Client: The target is carbon monoxide dehydrogenase from Chloroflexota.

Target sequence: MSMDVNGSYTFQFDRQTVWNILMNPDAIAKAIPGVKEMIPIEGEENAWRAVTKLNVSAVSGMYSGTIRMSEIDAPNSYRLTVSGEGQQSVVSGNALITLRDGDKPDQTVLDWTAEANLSGKLASIAQRLVKVAAVLLSKQFFGGLAKQLGAVEVPSSEG

Starting minibinder: SEFTDEQNLEIAKAMKRVLEYLIRLVERESEKGPDEEFIIDLKELEDIRPEIREDIKYYEKKVQ

Predicted complex (target, then binder):
Amino acid sequence: MSMDVNGSYTFQFDRQTVWNILMNPDAIAKAIPGVKEMIPIEGEENAWRAVTKLNVSAVSGMYSGTIRMSEIDAPNSYRLTVSGEGQQSVVSGNALITLRDGDKPDQTVLDWTAEANLSGKLASIAQRLVKVAAVLLSKQFFGGLAKQLGAVEVPSSEG
Amino acid sequence: SEFTDEQNLEIAKAMKRVLEYLIRLVERESEKGPDEEFIIDLKELEDIRPEIREDIKYYEKKVQ
């Protein structure tokens, strides 16, 4: 069973600036709850292994997965594919990310459409949960990126 | 192909983990002030919660 969900987010930054943070794995990692690192996959460009540690009492644990970007048309669009580790594709997601100029010169609208393949006896209830999750988590994720863009970057000492 | 009973149990438990995380996210946002959007979002999640709990119970018995 396939499901589709979509949404949009408006950044108060120009398209190139938004594009640059979307292509920055460190920024992506900071915007995903519990992600410790994004490790490039050897031999693959635009692919990373993301490892997370959730410390919420009911859902504590280590989780990992693969993130891959493809169909990159900079600075306009790309496709994002996510799959879980340890299984060959028990759960996977695919999204098309598109940027367009907003009404103001320092405004960019990000449109996203996601397709998930859900199968098995739990697919109906999983679809309801994933639709709610996608809307809520996208607000948090893109808001986190916007927050990083709003902070004046200060050179950090490595150390 | 089709998932085993053990796999379905793992899937149901994973959905419960996601659900509880989302509920906490909405609750944290509501602590910043009253917001009808958070009330609506929480109601959706609360409607799903008992269905997931029932699925977990169902598959727990099947894998025993």

Consultant: All structures and binding effects here are computed predictions, with no experimental test behind them.

Client: What does M15I/I48V/E51G do?

Consultant: It is predicted to be strongly deleterious, and the binder cannot be placed reliably. Originally, Met15 in its first helix lies against the target's Leu122, Ile125, Ala126 and Leu129. In its second helix, Ile48 meets target Ile125 and Arg128, while Glu51 pairs with Arg128. Reduced hydrophobic reach and the lost charge could both matter. The starting design remains the baseline.

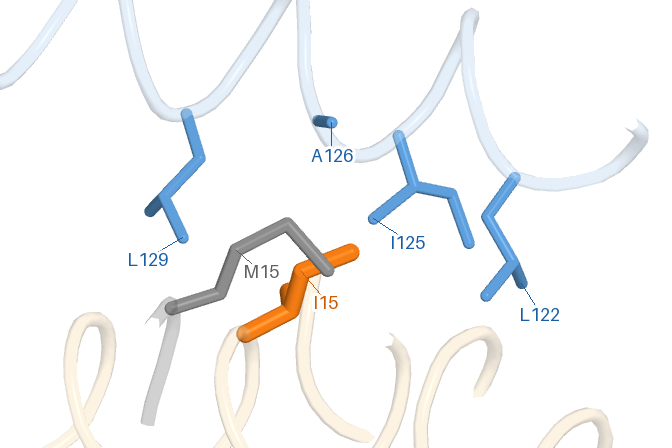
M15I is shown beside target Leu122, Ile125, Ala126 and Leu129, with the old side chain gray, the new one orange and target residues blue. The close-ups each come from a single predicted structure, whose polar contacts are dashed; a bond that most other predictions lack is treated as absent in the text.

Client: What about A12K/L19Y/D41R?

Consultant: This design is predicted to bind more weakly. In the second helix, Arg41 extends aspartate's contact with target Leu136 to Val132 and Val135. In the first, however, Tyr19 only grazes target Leu129, which leucine covered, and Lys12 loses a faint touch on Leu122. Binder Ile11 and Met15 also leave Leu122, so a loosened first helix may outweigh the gain.

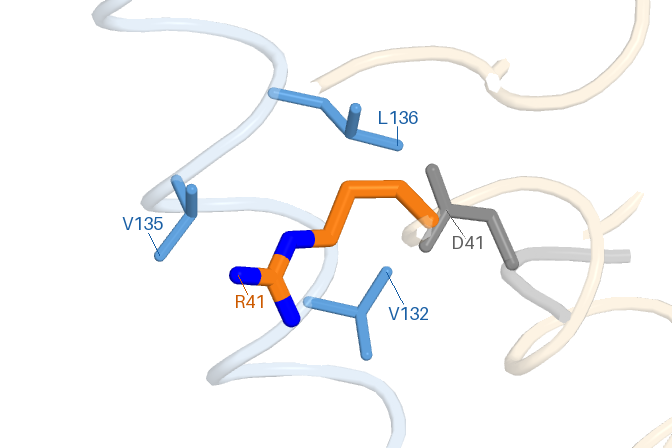
D41R is shown with target Val132, Val135 and Leu136.

Client: And V18L/E51D?

Consultant: The pair is predicted to be beneficial and becomes the baseline. Leu18, in the first helix, keeps valine's contact with target Leu129, and Asp51 preserves the salt bridge to Arg128. Binder Ala14 gains target Val59, while Ile48 trades Ile125 for Leu129. The longer leucine may fill this hydrophobic patch better, though the two changes are not separated.

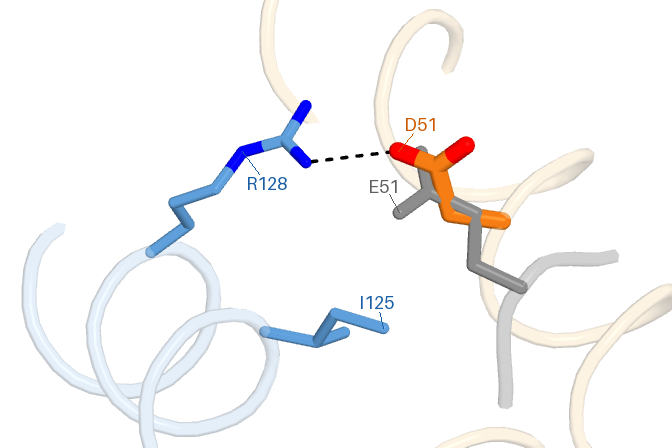
E51D is shown with target Ile125 and Arg128.

Client: How does A14S/E37M fare?

Consultant: It is predicted to be neutral, so the baseline stays. Polar Ser14 gives up alanine's contact with target Val59. In the second helix, Met37 rests against target Lys139 where glutamate made a salt bridge. Neither original interaction seems essential, although opposing effects could cancel.

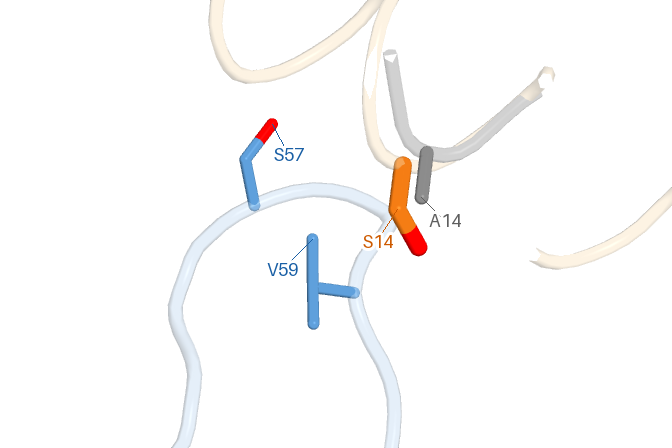
A14S is shown with target Ser57 and Val59.

Client: What happens with L22A/I48F?

Consultant: It is far inferior by the score, with no dependable binding arrangement. Baseline Leu22, in the first helix, sits against target Ala133, Leu136 and Leu137, and Ile48 against Arg128 and Leu129. Alanine plausibly leaves a cavity, while phenylalanine may crowd its neighbors.

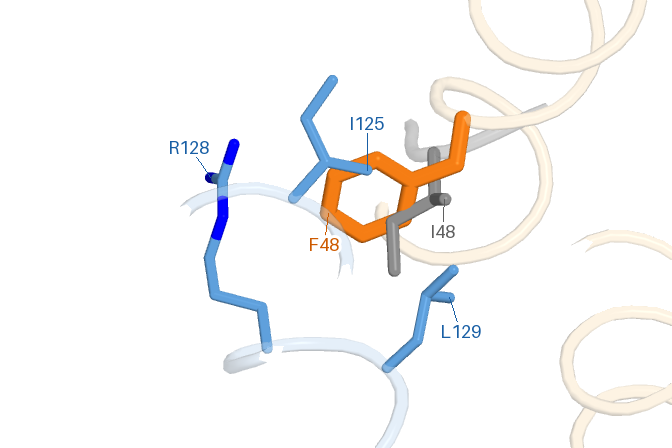
I48F is shown with target Ile125, Arg128 and Leu129.

Client: What is the result for L18K/I52N?

Consultant: Predicted binding is much weaker, and the binder's position becomes uncertain. Leu18 had covered target Leu129, while Ile52 in the second helix brushed Ile125 and Leu129. A charge and a polar amide probably suit this nonpolar surface poorly, since burying them costs hydrogen bonds to water.

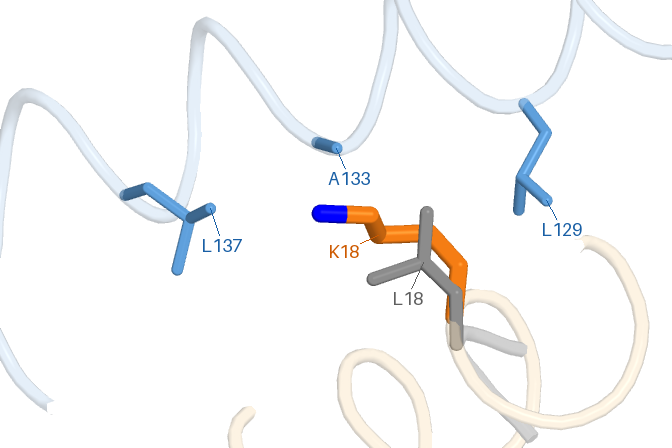
L18K is shown with target Leu129, Ala133 and Leu137, the variant overlaid on the earlier design's pose.

Client: How about N8W/E10F?

Consultant: These changes are predicted to be highly deleterious. Early in the first helix, Asn8 only skimmed target Lys121 and Leu122, whereas Trp8 lies against Ser119, Gly120 and Leu122. Phe10 grazes target Gln88, where glutamate had no lasting partner. Binder Phe3 loses Gly120 and Ala14 loses Val59, so the tryptophan may displace existing packing as much as add to it.

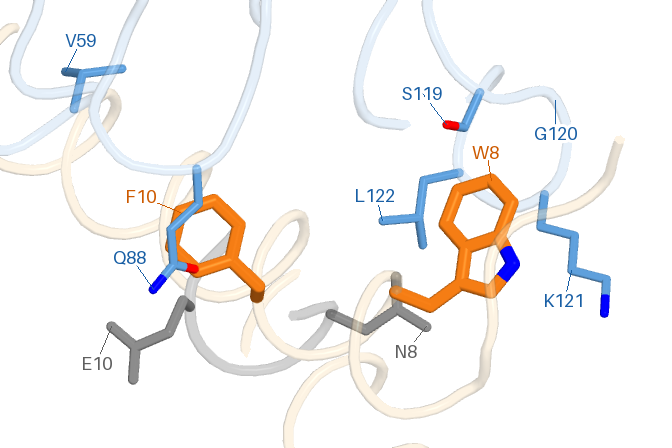
N8W and E10F are shown with target Val59, Gln88, Ser119, Gly120, Lys121 and Leu122.

Client: What does I11L/L22A/E44Y give?

Consultant: The design is predicted to bind far more weakly, and no reliable complex emerges. In the baseline, first-helix Ile11 meets target Val90 and Leu122, and second-helix Glu44 leans on Val132. L22A again strips away the side chain facing target Ala133, Leu136 and Leu137. That makes it a suspect, though it never appears alone.

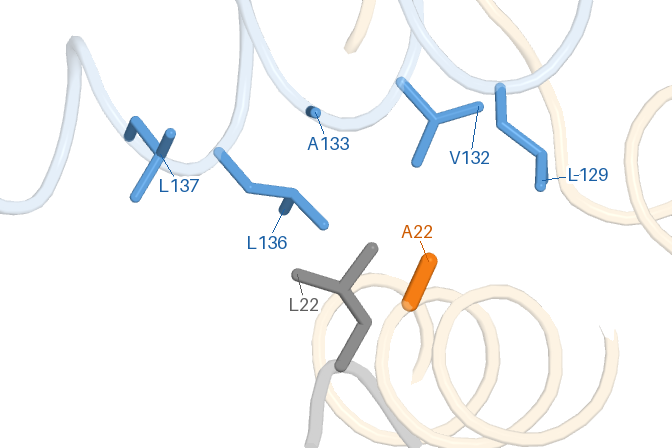
L22A is shown with target Leu129, Val132, Ala133, Leu136 and Leu137.

Client: And R17A/D47S?

Consultant: The predicted effect is neutral, and the changes are not kept. In the first helix, Ala17 touches target Val56, where arginine had no consistent contact. In the second, Ser47 hydrogen-bonds to target Arg128, including through backbone, where aspartate was only marginally in reach. These additions may be too exposed to contribute much.

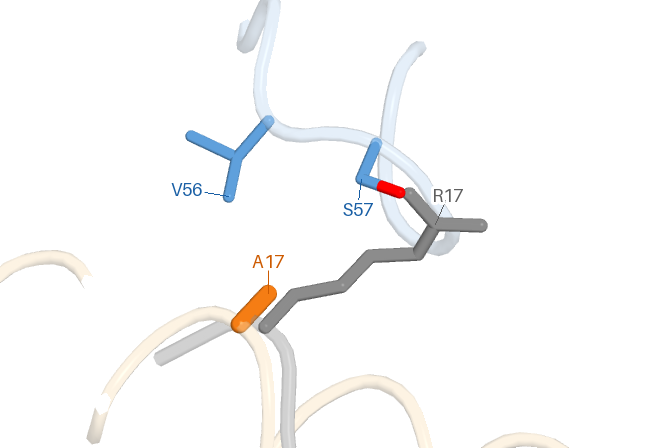
R17A is shown with target Val56 and Ser57.

Client: What comes of R28T/E44D?

Consultant: By the score, it is greatly inferior. First-helix Thr28 loses arginine's faint contact with target Gln140, and Asp44 no longer reaches Val132. Binder Ile40 gains target Val135, but Glu37 loses Lys139, Asp41 loses Leu136 and Ala14 loses Val59. Glutamate's extra carbon may help seat the second helix, and both new residues are generally poorer helix formers.

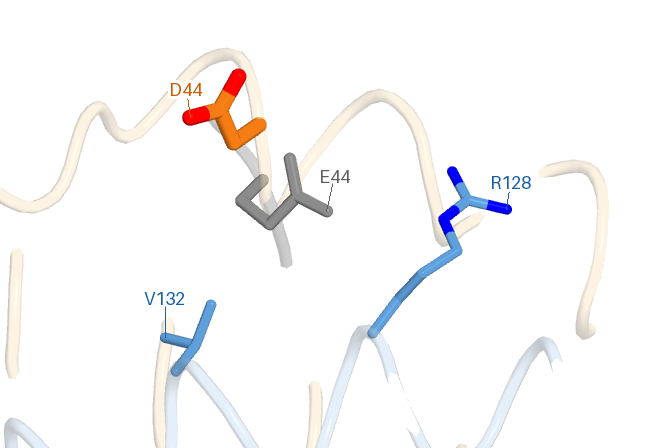
E44D is shown with target Arg128 and Val132.

Client: What about S1L/I11L/L25W?

Consultant: It is predicted to be deleterious. Trp25, in the first helix, adds target Leu137 to leucine's contacts with Leu136 and Gln140, but the binder shifts. Its Leu22 moves off target Leu136 toward Leu129 and Val132, Phe3 leaves Gly120, and Glu29 pairs with Lys139. Leu11 keeps target Leu122 but loses Val90, and terminal Leu1 skims Gln88 instead of Ser119 and Gly120. Tryptophan's bulk might drive the shift.

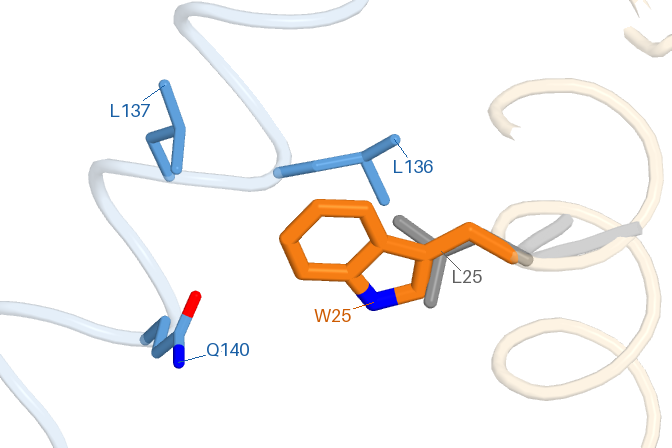
L25W is shown with target Leu136, Leu137 and Gln140, the old binder overlaid on the new pose.

Client: How does A14M/M15L/L45F compare?

Consultant: It is predicted to bind much more weakly. Met14 loses target Val59, and Leu15 keeps methionine's partners except Ile125. In the second helix, Phe45 reaches target Leu129 as well as Val132. Binder Phe38 gains Lys139, but Glu37, Asp41 and Glu44 lose their respective contacts with Lys139, Leu136 and Val132. The ring at 45 may lever that helix away.

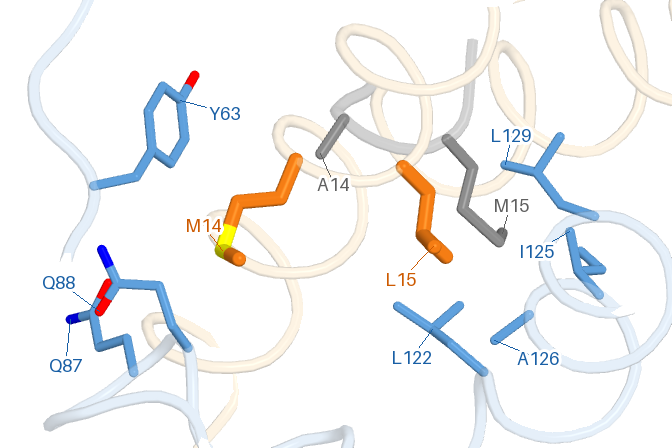
M15L and A14M are shown with target Tyr63, Gln87, Gln88, Leu122, Ile125, Ala126 and Leu129.

Client: And Q7N/L19F/L45Y?

Consultant: A strongly deleterious effect is predicted, without a trustworthy placement. Baseline Gln7, in the first helix, only brushes target Gln88, whereas Leu19 and Leu45 lie against Leu129 and Val132 respectively. Aromatic rings at either leucine position also featured in earlier inferior designs, which suggests limited room.

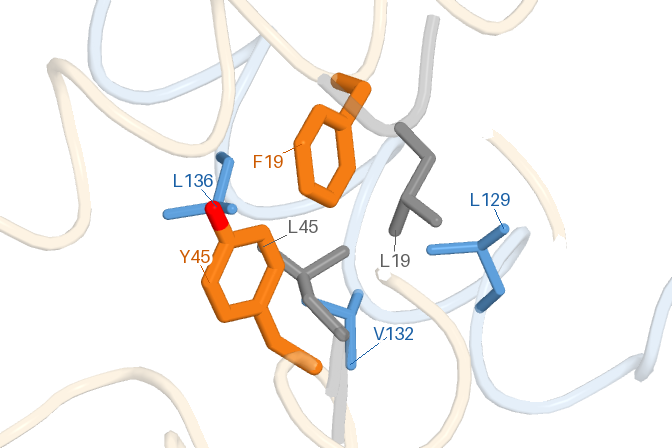
L45Y and L19F are shown with target Leu129, Val132 and Leu136.

Client: What does F3H/L22M/I48W do?

Consultant: This design is far inferior by the score, and its docking is unresolved. Phe3, in the binder's opening loop, had rested against target Ser119 and Gly120, and histidine is smaller and more polar. Methionine alters the shape facing target Ala133, Leu136 and Leu137, while tryptophan may be too large beside Arg128 and Leu129. Any of these could contribute.

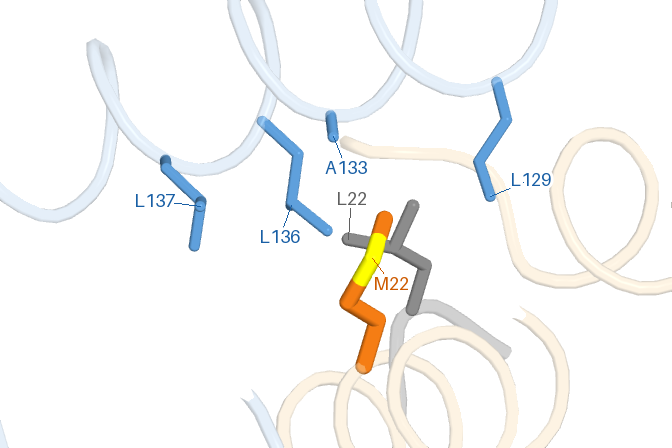
L22M is shown with target Leu129, Ala133, Leu136 and Leu137.

Client: What about A12V/L18K/Y59Q?

Consultant: Much weaker binding is predicted, again with no settled arrangement. Binder Ala12 and second-helix Tyr59 had only glancing contacts around target Leu122, whereas Leu18 lay firmly against Leu129. Placing lysine by that hydrophobic residue is the likeliest problem, though folding effects from the other changes remain possible.

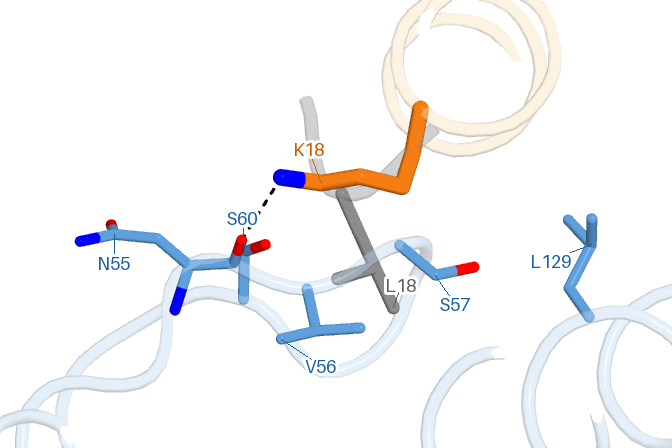
L18K is shown with target Asn55, Val56, Ser57, Ser60 and Leu129.

Client: How does F3M/R17E/L19M fare?

Consultant: It is predicted to be very deleterious. Met3 only skims target Ser119 and Gly120, perhaps because it lacks phenylalanine's flat face. Glu17 gains target Val56, Met19 retains Leu129, and Ala14 loses Val59. These modest differences do not fully explain so large a drop.

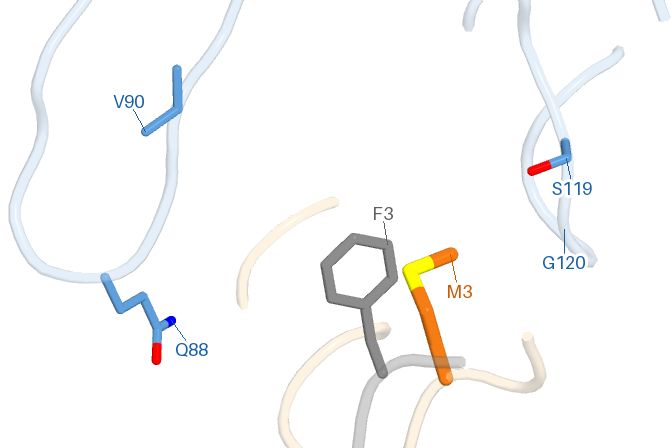
F3M is shown with target Gln88, Val90, Ser119 and Gly120.

Client: And L25Y/D41H/D51E?

Consultant: This design is predicted to bind more tightly and becomes the baseline. Tyr25 keeps leucine's contacts with target Leu136 and Gln140. His41 adds Val135 to aspartate's Val132 and Leu136, probably suiting that nonpolar patch better than a carboxylate. Restored Glu51 keeps the Arg128 salt bridge and reaches Ile125, which Ile48 also regains, while Ala14 loses Val59. No single change can take the credit, and Arg41 reached the same patch in an inferior design.

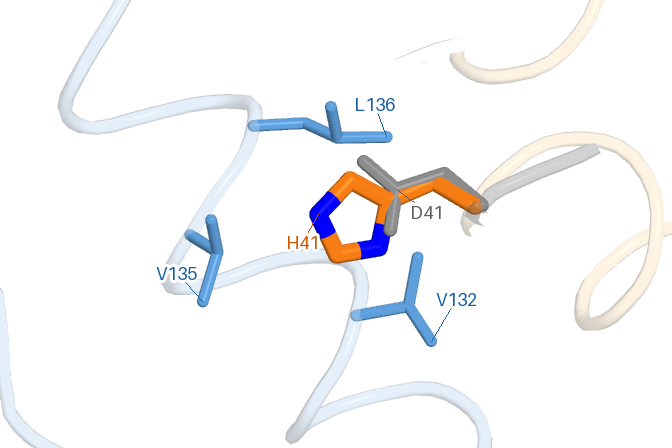
D41H is shown with target Val132, Val135 and Leu136.

Client: Which design is best overall?

Consultant: That last one, which is far superior to the start by the score and has a confidently modeled interface. It carries V18L/L25Y/D41H, with position 51 back at glutamate.

Final sequence: SEFTDEQNLEIAKAMKRLLEYLIRYVERESEKGPDEEFIIHLKELEDIRPEIREDIKYYEKKVQ

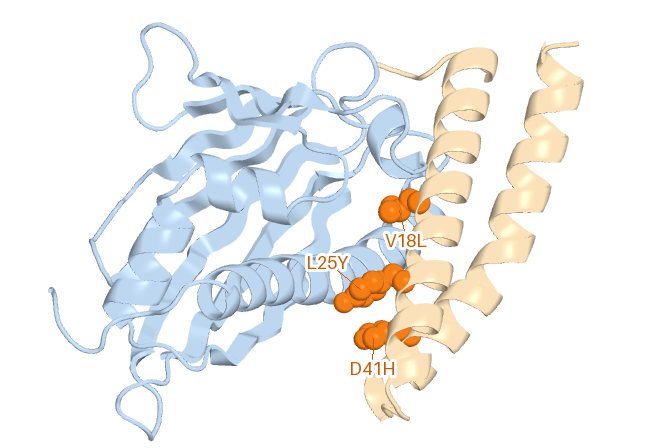
The whole final complex is shown with the target pale blue, the binder pale orange and side chains that differ from the start as orange spheres.

Client: What does this target want from a binder?

Consultant: The predictions favor closely fitted hydrophobic coverage of the target's surface from Leu122 to Leu137. On the binder's first helix, that means Ile11 by Leu122, flexible Met15 reaching from Leu122 to Leu129, leucines at 18 and 19 against Leu129, and Leu22 against Ala133, Leu136 and Leu137. On the second, it means aliphatic Leu45 by Val132 and Ile48 by Ile125, Arg128 and Leu129.

Rings fit toward the edges: binder Phe3 by target Gly120, Tyr21 and Tyr25 by Gln140, and Phe38 and His41 by Leu136. Both improved designs keep an acidic residue at 51 paired with target Arg128, and Glu44 against Val132.

The predictions argue against lysine at 18, alanine at 22, shortening Glu44, replacing Phe3, and aromatics at 19, 45 or 48, although each of these appears only alongside other changes. They also give little reward for new peripheral contacts, especially when the central packing is disturbed.